A surface that mixes hydrophobic side chains with lysines poses an awkward chemical problem: a binder has to cover nonpolar groups without leaving nearby charges and backbone groups cut off from both water and polar partners. The site considered here, formed mainly by strands and loops of large ribosomal subunit protein uL24 from Wolbachia pipientis wMel, is such a surface. The binder is an antibody Fv.

Target sequence: MSAKIKSGDDVIVLTGKDKGKIGKVIKVIARDAKKKVIVSGVNVHKRHTKPKAGSSGGILNKELAIDISNVATLDPKYKTPTRVGFKVIDGRKVRFAKVSGEVID

Starting design: VH: QVQLVQSGAEVKKPGASVKVSCKASGYTFTNYYINWMRQAPGQGLEWMGWIDPKSGETTYADKFQGRVTFTLDTSISTAYMELSRLRSDDTAVYYCARGKYLGGAIVFDYWGQGTLVTVSS VL: DVVMTQSPLSLPVTLGQPASISCRSSQSLVFGDSPPFLHWYLQKPGQSPQLLIYLASNRASGVPDRFSGSGSGTDFTLKISRVEAEDVGVYYCMQSLKGPLTFGQGTKLEIK

Co-folded model of the target and the binder:
């Protein structure tokens, strides 16, 4: 089955502590039975870093993965949550947003 | 403290253009879409489209495509709506509003005071 | 486009009495397990609209609890448990699930 959500997509968080947040997909993780995504500005946690040459160390914020089912693609035209479909244009399989019919790829 | 302040009322003749300004304050301008609506006298609200202040990307309702242009001056946190080839049925109060996502849905949580545009021969 | 139909269009109410406003959408406003993408605005005389209810039943900040929203799918209701003088104005429902974003025609609430 072709991927419905890819790196660089605009998505909205539908559930959990970050519900309603919008961000770009940084990475899609498919190593487990459940697919996960890392979304910019979502599920941010503190990470302690050790001192290194030229750096004193400190606390950095890092986005951790969330379940892919917790996000929806934003329609490129109306910026509302949309389901994703597939169609063939010029011999290529492309994703389209069902809300507007606009191609996402 | 969030505030959207629009330019003053305008009287125009058919065929002219109008440009309405919307100055935002009290929040980070680039974090929220600016939406434009209009309301003809004694009528309901009509969505015209939006602009993303971060990217400049716009969407226009089909009815206004080709006649309306949304622009920005981010240095002064101001959005503009220009409507060209005005007709008498373009007489309306024009509103800007901040678009906010609440629980996955866009809503308009703050509105400008409105700008009356009257188009008469 | 999703058509939003309000009833009644004019609603005279006695102070202190309840009021009820209906909104019907031509398409379902549900996406997945989310509450319906249906919102209510109040436009008081001489003012711009203000957000009243979002996602069918959630009161916006500062909205009194005499206002409540309900509904499912395509049929929605805004209720005012006891109408006060400050509640006079035009009430609009809006959907934000399908593009373009669309409003109902408005319901003018008046004190009789």
């Amino acid at each position: 089955m072709s991927a419905k959500i890819k790196s660089g997509d605009d998505v909205i968080v539908l559930t959990g502590k970050d519900k309603g947040k919008i961000g770009k997909v940084i990475k899609v993780i498919a190593r487990d039975a459940k697919k996960k995504v890392i979304v910019s500005g979502v599920n941010v946690h503190k990470r302690h870093t050790k001192p290194k040459a030229g750096s004193s160390g400190g606390i950095l914020n890092k986005e951790l993965a969330i379940d892919i089912s917790n996000v929806a693609t934003l329609d490129p035209k109306y910026k509302t949550p949309t389901r994703v479909g597939f169609k063939v244009i010029d011999g290529r399989k492309v994703r389209f947003a069902k809300v507007s019919g606009e191609v996402i790829d | 403290q969030v505030q959207l302040v629009q330019s003053g009322a305008e009287v125009k003749k058919p065929g002219a253009s109008v440009k309405v300004s919307c100055k935002a304050s009290g929040y980070t301008f680039t974090n929220y879409y600016i939406n434009w609506m209009r309301q003809a006298p004694g009528q309901g609200l009509e969505w015209m489209g939006w602009i993303d202040p971060k990217s400049g990307e716009t969407t226009y309702a089909d009815k206004f495509q080709g006649r309306v242009t949304f622009t920005l001056d981010t240095s002064i946190s101001t959005a503009y709506m220009e409507l060209s080839r005005l007709r008498s049925d373009d007489t309306a109060v024009y509103y800007c509003a901040r678009g906010k996502y609440l629980g996955g849905a866009i809503v308009f949580d703050y509105w400008g005071q409105g700008t009356l545009v009257t188009v008469s021969s | 486009d999703v058509v939003m139909t309000q009833s009644p269009l004019s609603l005279p109410v006695t102070l202190g009495q309840p009021a009820s406003i209906s909104c019907r959408s031509s398409q379902s406003l549900v996406f997945g397990d989310s509450p319906p993408f249906l919102h209510w605005y109040l436009q008081k005389p001489g003012q711009s609209p203000q957000l009243l209810i979002y996602l069918a039943s959630n009161r916006a900040s500062g909205v009194p609890d005499r206002f409540s929203g309900s509904g499912s799918g395509t049929d929605f209701t805004l209720k005012i448990s006891r109408v006060e003088a400050e509640d006079v104005g035009v009430y609009y429902c809006m959907q934000s699930l399908k593009g373009p974003l669309t409003f109902g025609q408005g319901t003018k609430l008046e004190i009789k």

Binder residues carry the prefix H: (heavy chain) or L: (light chain), and target residues carry none. Numbering is sequential along each chain. All structures and effects on binding are computed predictions, not measurements.

In the starting model, H:Y33 and H:W50 lie against K79, which forms a salt bridge with H:E57. H:D62 pairs with K77, and H:W47 meets Y78. H:Y101 covers I12 and I22 and hydrogen bonds to the K79 backbone. L:F31 sits among L14, A72, P81, T82 and R83, while the L:L97 backbone hydrogen bonds to T80. This design is the first running best.

## Mutant 1

The variant with H:Y33F, H:Y101P, H:G104V and L:F31I is predicted to be a compromised binder and is dropped. It has no reliable pose, so its contacts are unknown. The changes remove the rings of H:Y101 and L:F31, which plausibly costs packing, but no single change can be blamed.

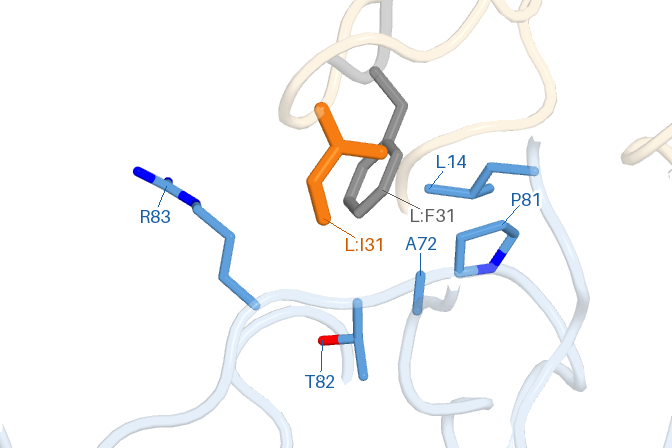
L:F31I beside target L14, A72, P81, T82 and R83, with the old side chain gray, the new one orange and target residues blue. In every panel, a dashed line is a polar contact in that particular model; the text counts only contacts that most of the models share.

## Mutant 2

If the binder is given H:Y33D, L:F31I, L:G99Y and L:P100Y, it is expected to bind the target worse. The changes take an aromatic ring away from K79, again replace L:F31, and add bulk where CDR-L3 only brushes Y78. Lost packing or crowding could be responsible, but the new pose is too uncertain to tell.

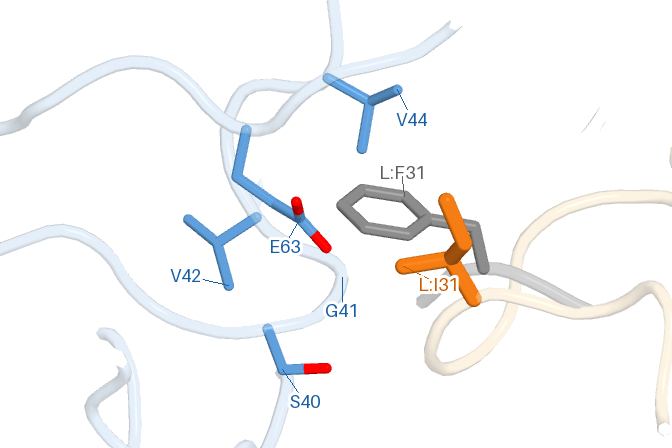
L:F31I with target S40, G41, V42, V44 and E63, the old binder superposed on the new pose.

## Mutant 3

With H:Y101V, L:S34I, L:P36G and L:L97F, predicted affinity decreases. Valine lacks the reach and hydroxyl of H:Y101, and glycine may loosen CDR-L1 close to where L:S34 grazes L14. These remain inferences, since no dependable complex emerges.

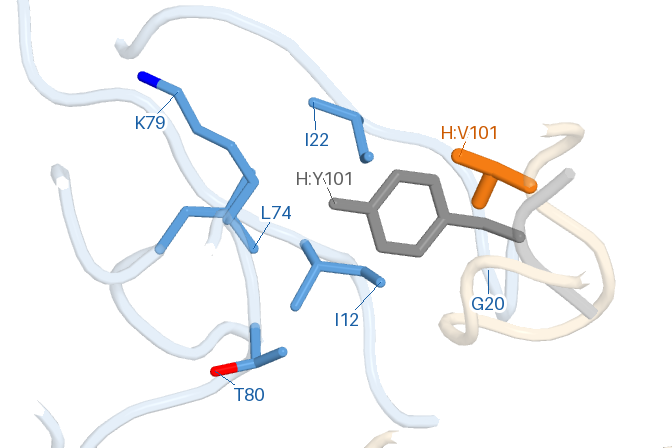
H:Y101V with target I12, G20, I22, L74, K79 and T80.

## Mutant 4

The variant carrying H:Y101I, H:L102R and L:L97F is modelled as a weaker binder. It replaces the tyrosine spanning I12, I22 and K79, adds a charge at a position with no stable contact, and enlarges the residue by T80. Its placement is unresolved, and the effects cannot be separated.

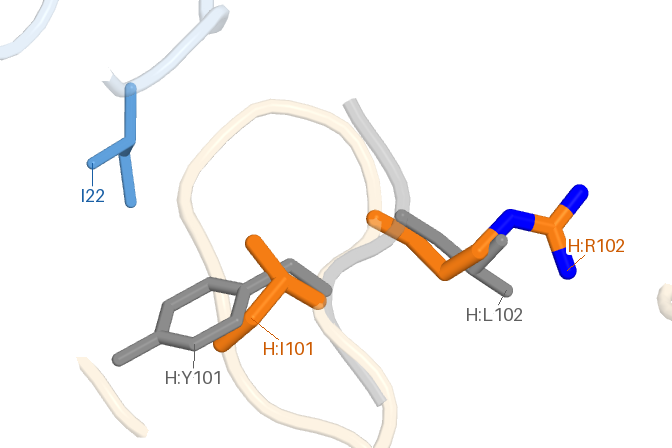
H:Y101I and H:L102R with target I22, the old binder superposed on the new pose.

## Mutant 5

Given H:G104Y, L:G32E and L:G99V, the binder is predicted to bind worse. Each replaced glycine lies at the edge of contact: H:G104 near I12, G20 and P81, L:G32 near R83, and L:G99 near Y78 and V99. Side chains here may crowd the interface or strain the loops, although no trustworthy pose shows this.

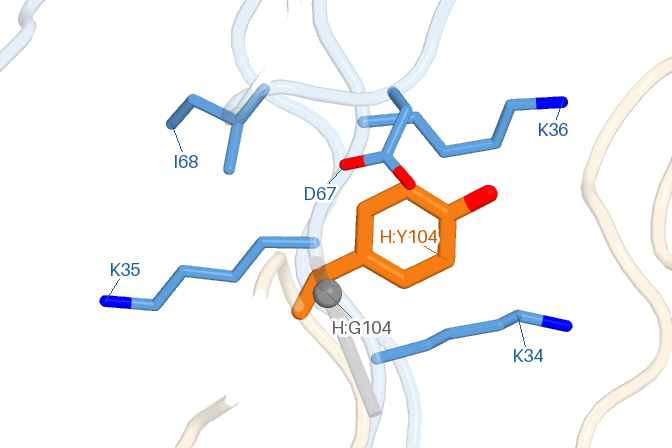
H:G104Y with target K34, K35, K36, D67 and I68, the old binder superposed on the new pose.

## Mutant 6

With L:F31Y, L:G32S and L:L97F, affinity is expected to fall. Tyrosine adds a hydroxyl to a ring that rests on nonpolar L14, A72 and P81, where shedding water could be costly. The new geometry is uncertain, however, and the accompanying changes may contribute.

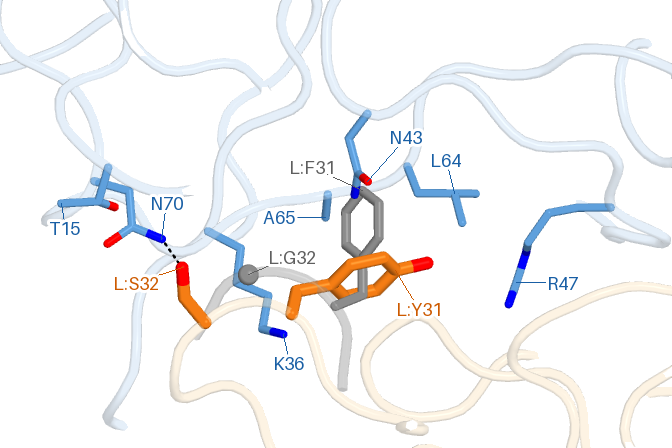
L:F31Y and L:G32S with target T15, K36, N43, R47, L64, A65 and N70, the old binder superposed on the new pose.

## Mutant 7

The variant with H:Y101V, L:S34K and L:A56V is predicted to be a poorer binder. It shortens the side chain over I12 and I22 and brings a positive charge near L14, while L:A56 has no persistent contact to lose. Without a credible pose, the cause stays open, and the starting design remains the running best.

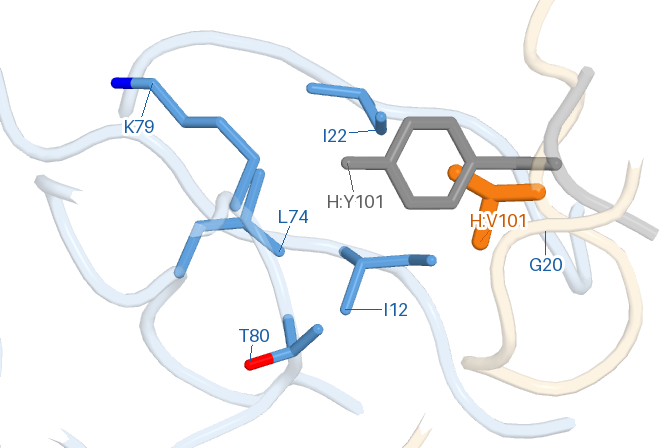
H:Y101V with target I12, G20, I22, L74, K79 and T80.

## Mutant 8

If the binder is given L:L97F alone, it is expected to bind about as well as before. The backbone hydrogen bond from this position to T80 disappears, and the new ring only skims T80 and P81. The L:G99 backbone takes over the bond to T80, L:K98 meets V99 and L:P100 meets Y78, while L:F31 loses R83. Gains and losses appear to cancel, and the change is not kept.

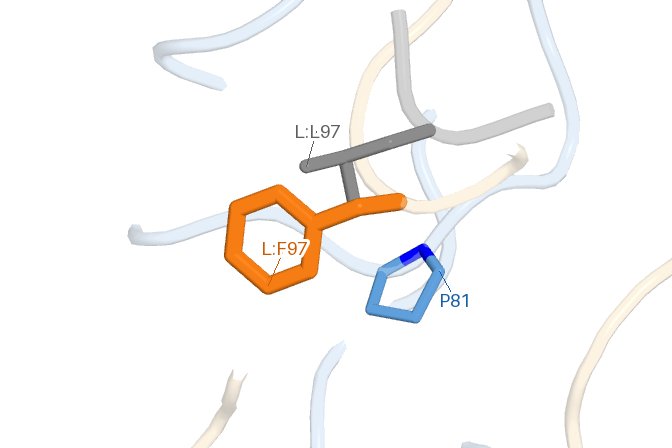
L:L97F with target P81.

## Mutant 9

With H:K54E, H:Y101I and H:G103S, computed affinity decreases. H:K54 makes no lasting contact beforehand, whereas the CDR-H3 changes remove the tyrosine's hydroxyl and ring and add a side chain near K19 and G20. The mutant cannot be placed reliably, so contacts do not settle the explanation.

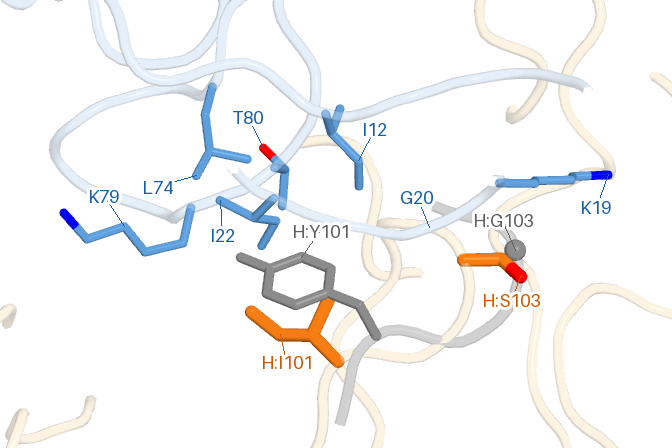
H:Y101I and H:G103S with target I12, K19, G20, I22 and K79.

## Mutant 10

The variant with H:Y101V, H:G103E, L:L97H and L:P100V is predicted to be roughly equivalent to the running best and is not adopted. A glutamate near K19 might offset losses elsewhere, but the pose is doubtful and no contacts account for the result.

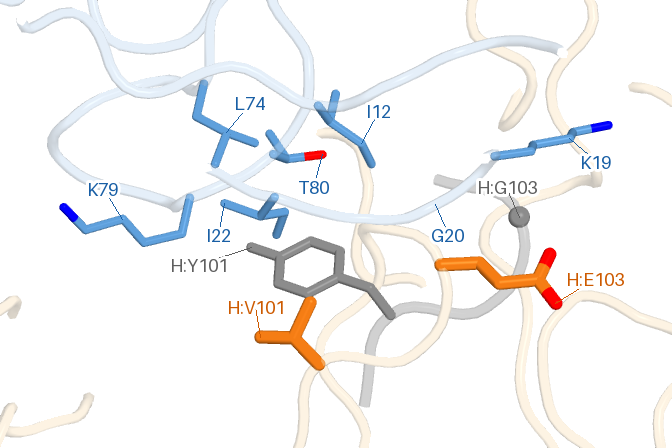
H:Y101V and H:G103E with target I12, K19, G20, I22 and K79.

## Mutant 11

Given H:W50Q, H:Y101F and H:G103T, the binder is expected to bind worse, leaving the starting design in place. Glutamine lacks the broad face that H:W50 offers K79, phenylalanine has no hydroxyl, and threonine may restrict the loop near K19 and G20. Any of these could matter, as the bound arrangement is undetermined.

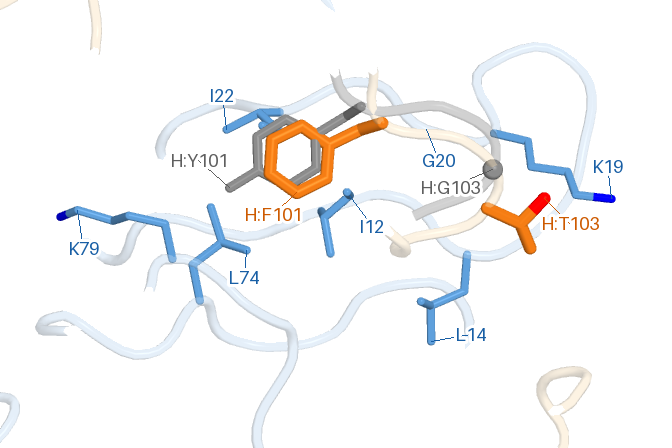
H:Y101F and H:G103T with target I12, L14, K19, G20, I22 and K79.

## Mutant 12

With H:L102R, H:G104L and L:D33N, predicted affinity increases, and this mutant becomes the running best. Where H:G104 hardly reaches the target, leucine rests against L14 and P81. Neither of the other changed positions holds a stable contact before or after. Elsewhere, L:P100 gains Y78, L:F31 loses A72, and H:E57 approaches the like charge of D10. Added hydrophobic burial by H:L104 is the most visible explanation, but its contribution is not isolated.

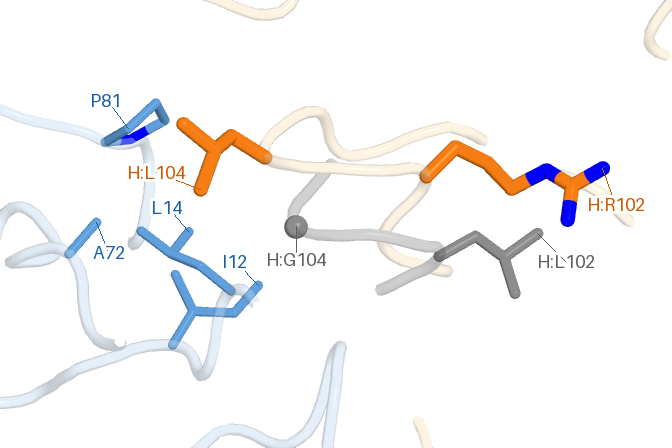
H:G104L and H:L102R with target I12, L14, A72 and P81.

## Mutant 13

Variant H:L104Y is predicted to be a compromised binder, so leucine stays. Tyrosine retains L14 and P81 and also reaches I12 and K19. H:I106 gains K79, L:F31 recovers A72, and H:E57 is no longer close to D10, although L:P100 loses Y78. These mostly favorable-looking contacts do not explain the decline. The larger, more polar ring may fit less comfortably, and touching more of the target need not mean better predicted binding.

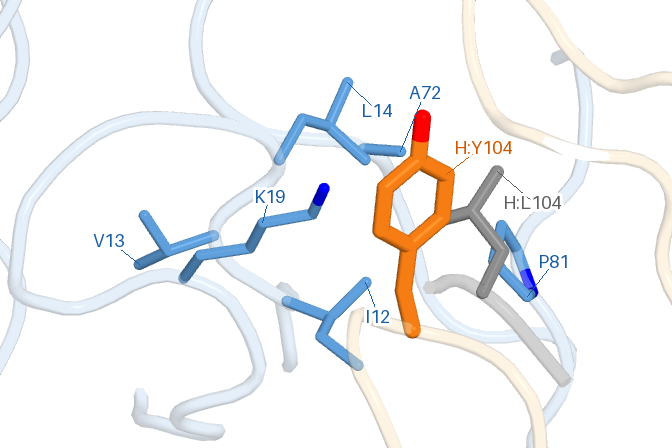
H:L104Y with target I12, V13, L14, K19, A72 and P81.

## Mutant 14

If the binder is given H:Y101I, it is expected to bind better, and the change is carried forward. Isoleucine keeps I22 and adds G20, giving up I12 and the hydrogen bond to the K79 backbone. H:L104 exchanges P81 for I12 and K19, L:F31 exchanges R83 for A72, and H:Y33 leaves K79.

The smaller side chain may let CDR-H3 settle differently, with H:L104 taking over I12. This would fit the poorer predictions for H:Y101I in mutants 4 and 9, which still have H:G104, although both carry other changes too.

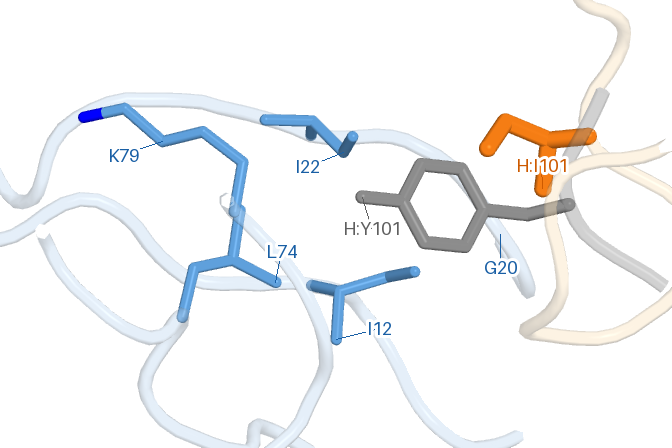
H:Y101I with target I12, G20, I22, L74 and K79.

## Mutant 15

With H:G99R, H:V107A, L:P35D and L:L97F, computed affinity rises, giving a new running best. H:R99 hydrogen bonds to the K79 backbone, and L:D35 lies against K19 in a salt bridge, where neither original residue engages the target steadily. H:A107, like the valine before it, has no regular contact. L:F97 loses the backbone bond to T80 and only grazes T80 and P81.

The pose also shifts. H:R102 pairs with D10, H:Y33 returns to K79, and H:W50 hydrogen bonds to the K77 backbone. The salt bridge from H:E57 to K79 is lost, as is the packing of H:W50 and H:T59 against Y78. The new polar pairings plausibly drive the gain, since L:L97F alone is about neutral in mutant 8, but credit belongs to the set.

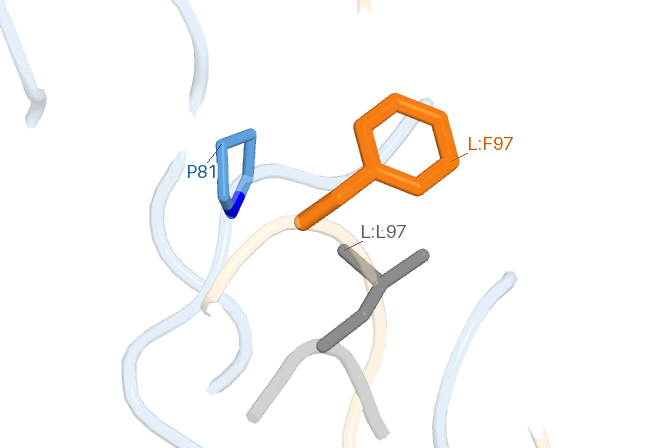
L:L97F with target P81.

## Mutant 16

Variant H:L104T is modelled as about equivalent to the running best, and leucine is retained. In the shifted pose H:L104 lies against G20, and threonine makes only glancing contact with G20 and K21. L:D35 gains a backbone-to-backbone hydrogen bond with L14, while L:N33 loses T15 and L:K98 loses V99. Hydrophobic bulk here seems to matter less once the side chain no longer covers I12 and L14.

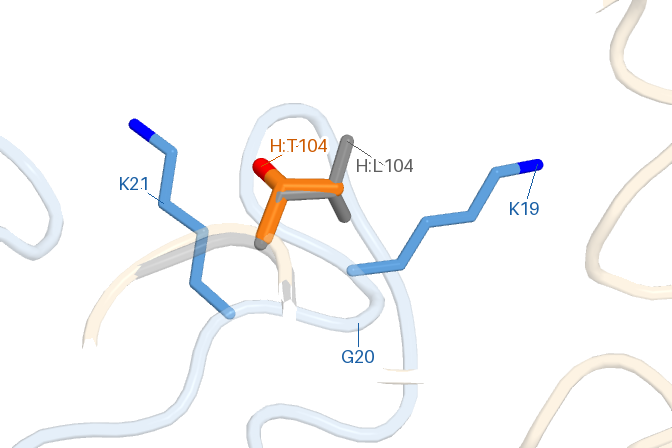
H:L104T with target K19, G20 and K21.

## The resulting design

The overall best is mutant 15, which is predicted to bind far better than the starting design. It carries H:G99R, H:Y101I, H:L102R, H:G104L, H:V107A, L:D33N, L:P35D and L:L97F.

Final design: VH: QVQLVQSGAEVKKPGASVKVSCKASGYTFTNYYINWMRQAPGQGLEWMGWIDPKSGETTYADKFQGRVTFTLDTSISTAYMELSRLRSDDTAVYYCARRKIRGLAIAFDYWGQGTLVTVSS VL: DVVMTQSPLSLPVTLGQPASISCRSSQSLVFGNSDPFLHWYLQKPGQSPQLLIYLASNRASGVPDRFSGSGSGTDFTLKISRVEAEDVGVYYCMQSFKGPLTFGQGTKLEIK

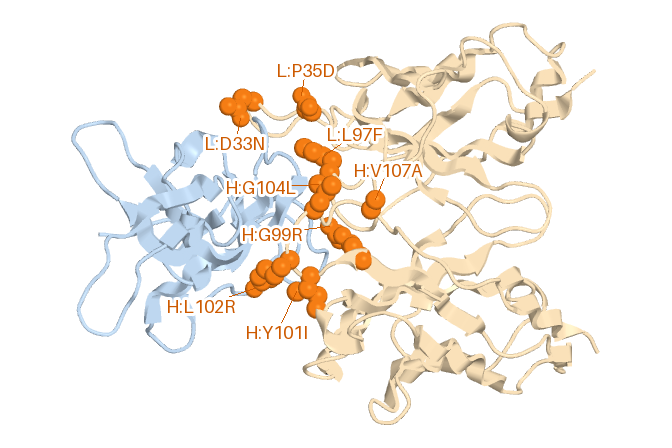
The whole final complex, with the target pale blue, the binder pale orange and side chains that differ from the start as orange spheres.

The predictions favor aromatic cover for the target's nonpolar patch, with L:F31 over L14, A72 and P81 and L:F37 over I12, L14 and P81. Aromatics also hold the loop from K77 to K79, where H:W47 meets Y78 and H:Y33 and H:W50 lie against K79. Around these, the favored design places complementary charges: L:D35 at K19, H:D62 at K77 and H:R102 at D10, although that arginine also lies near the like charge of K24.

Hydrogen bonds complete the modelled interface. H:R99 and H:W50 reach the target backbone at K79 and K77, L:N33 bonds to N70, and the L:G99 backbone bonds to T80. The small residues H:G103 and H:A105 pair their backbones with those of I22 and G20.

In CDR-H3, the predictions favor moderate side chains over tyrosine: leucine at heavy position 104, with threonine tolerated in the final pose, and isoleucine at heavy position 101 in a loop that already has that leucine. They argue against adding bulk merely to touch more surface. More tentatively, because the evidence comes from combined changes with uncertain poses, they disfavor replacing L:F31, H:Y33 or H:W50, or filling several interface glycines at once.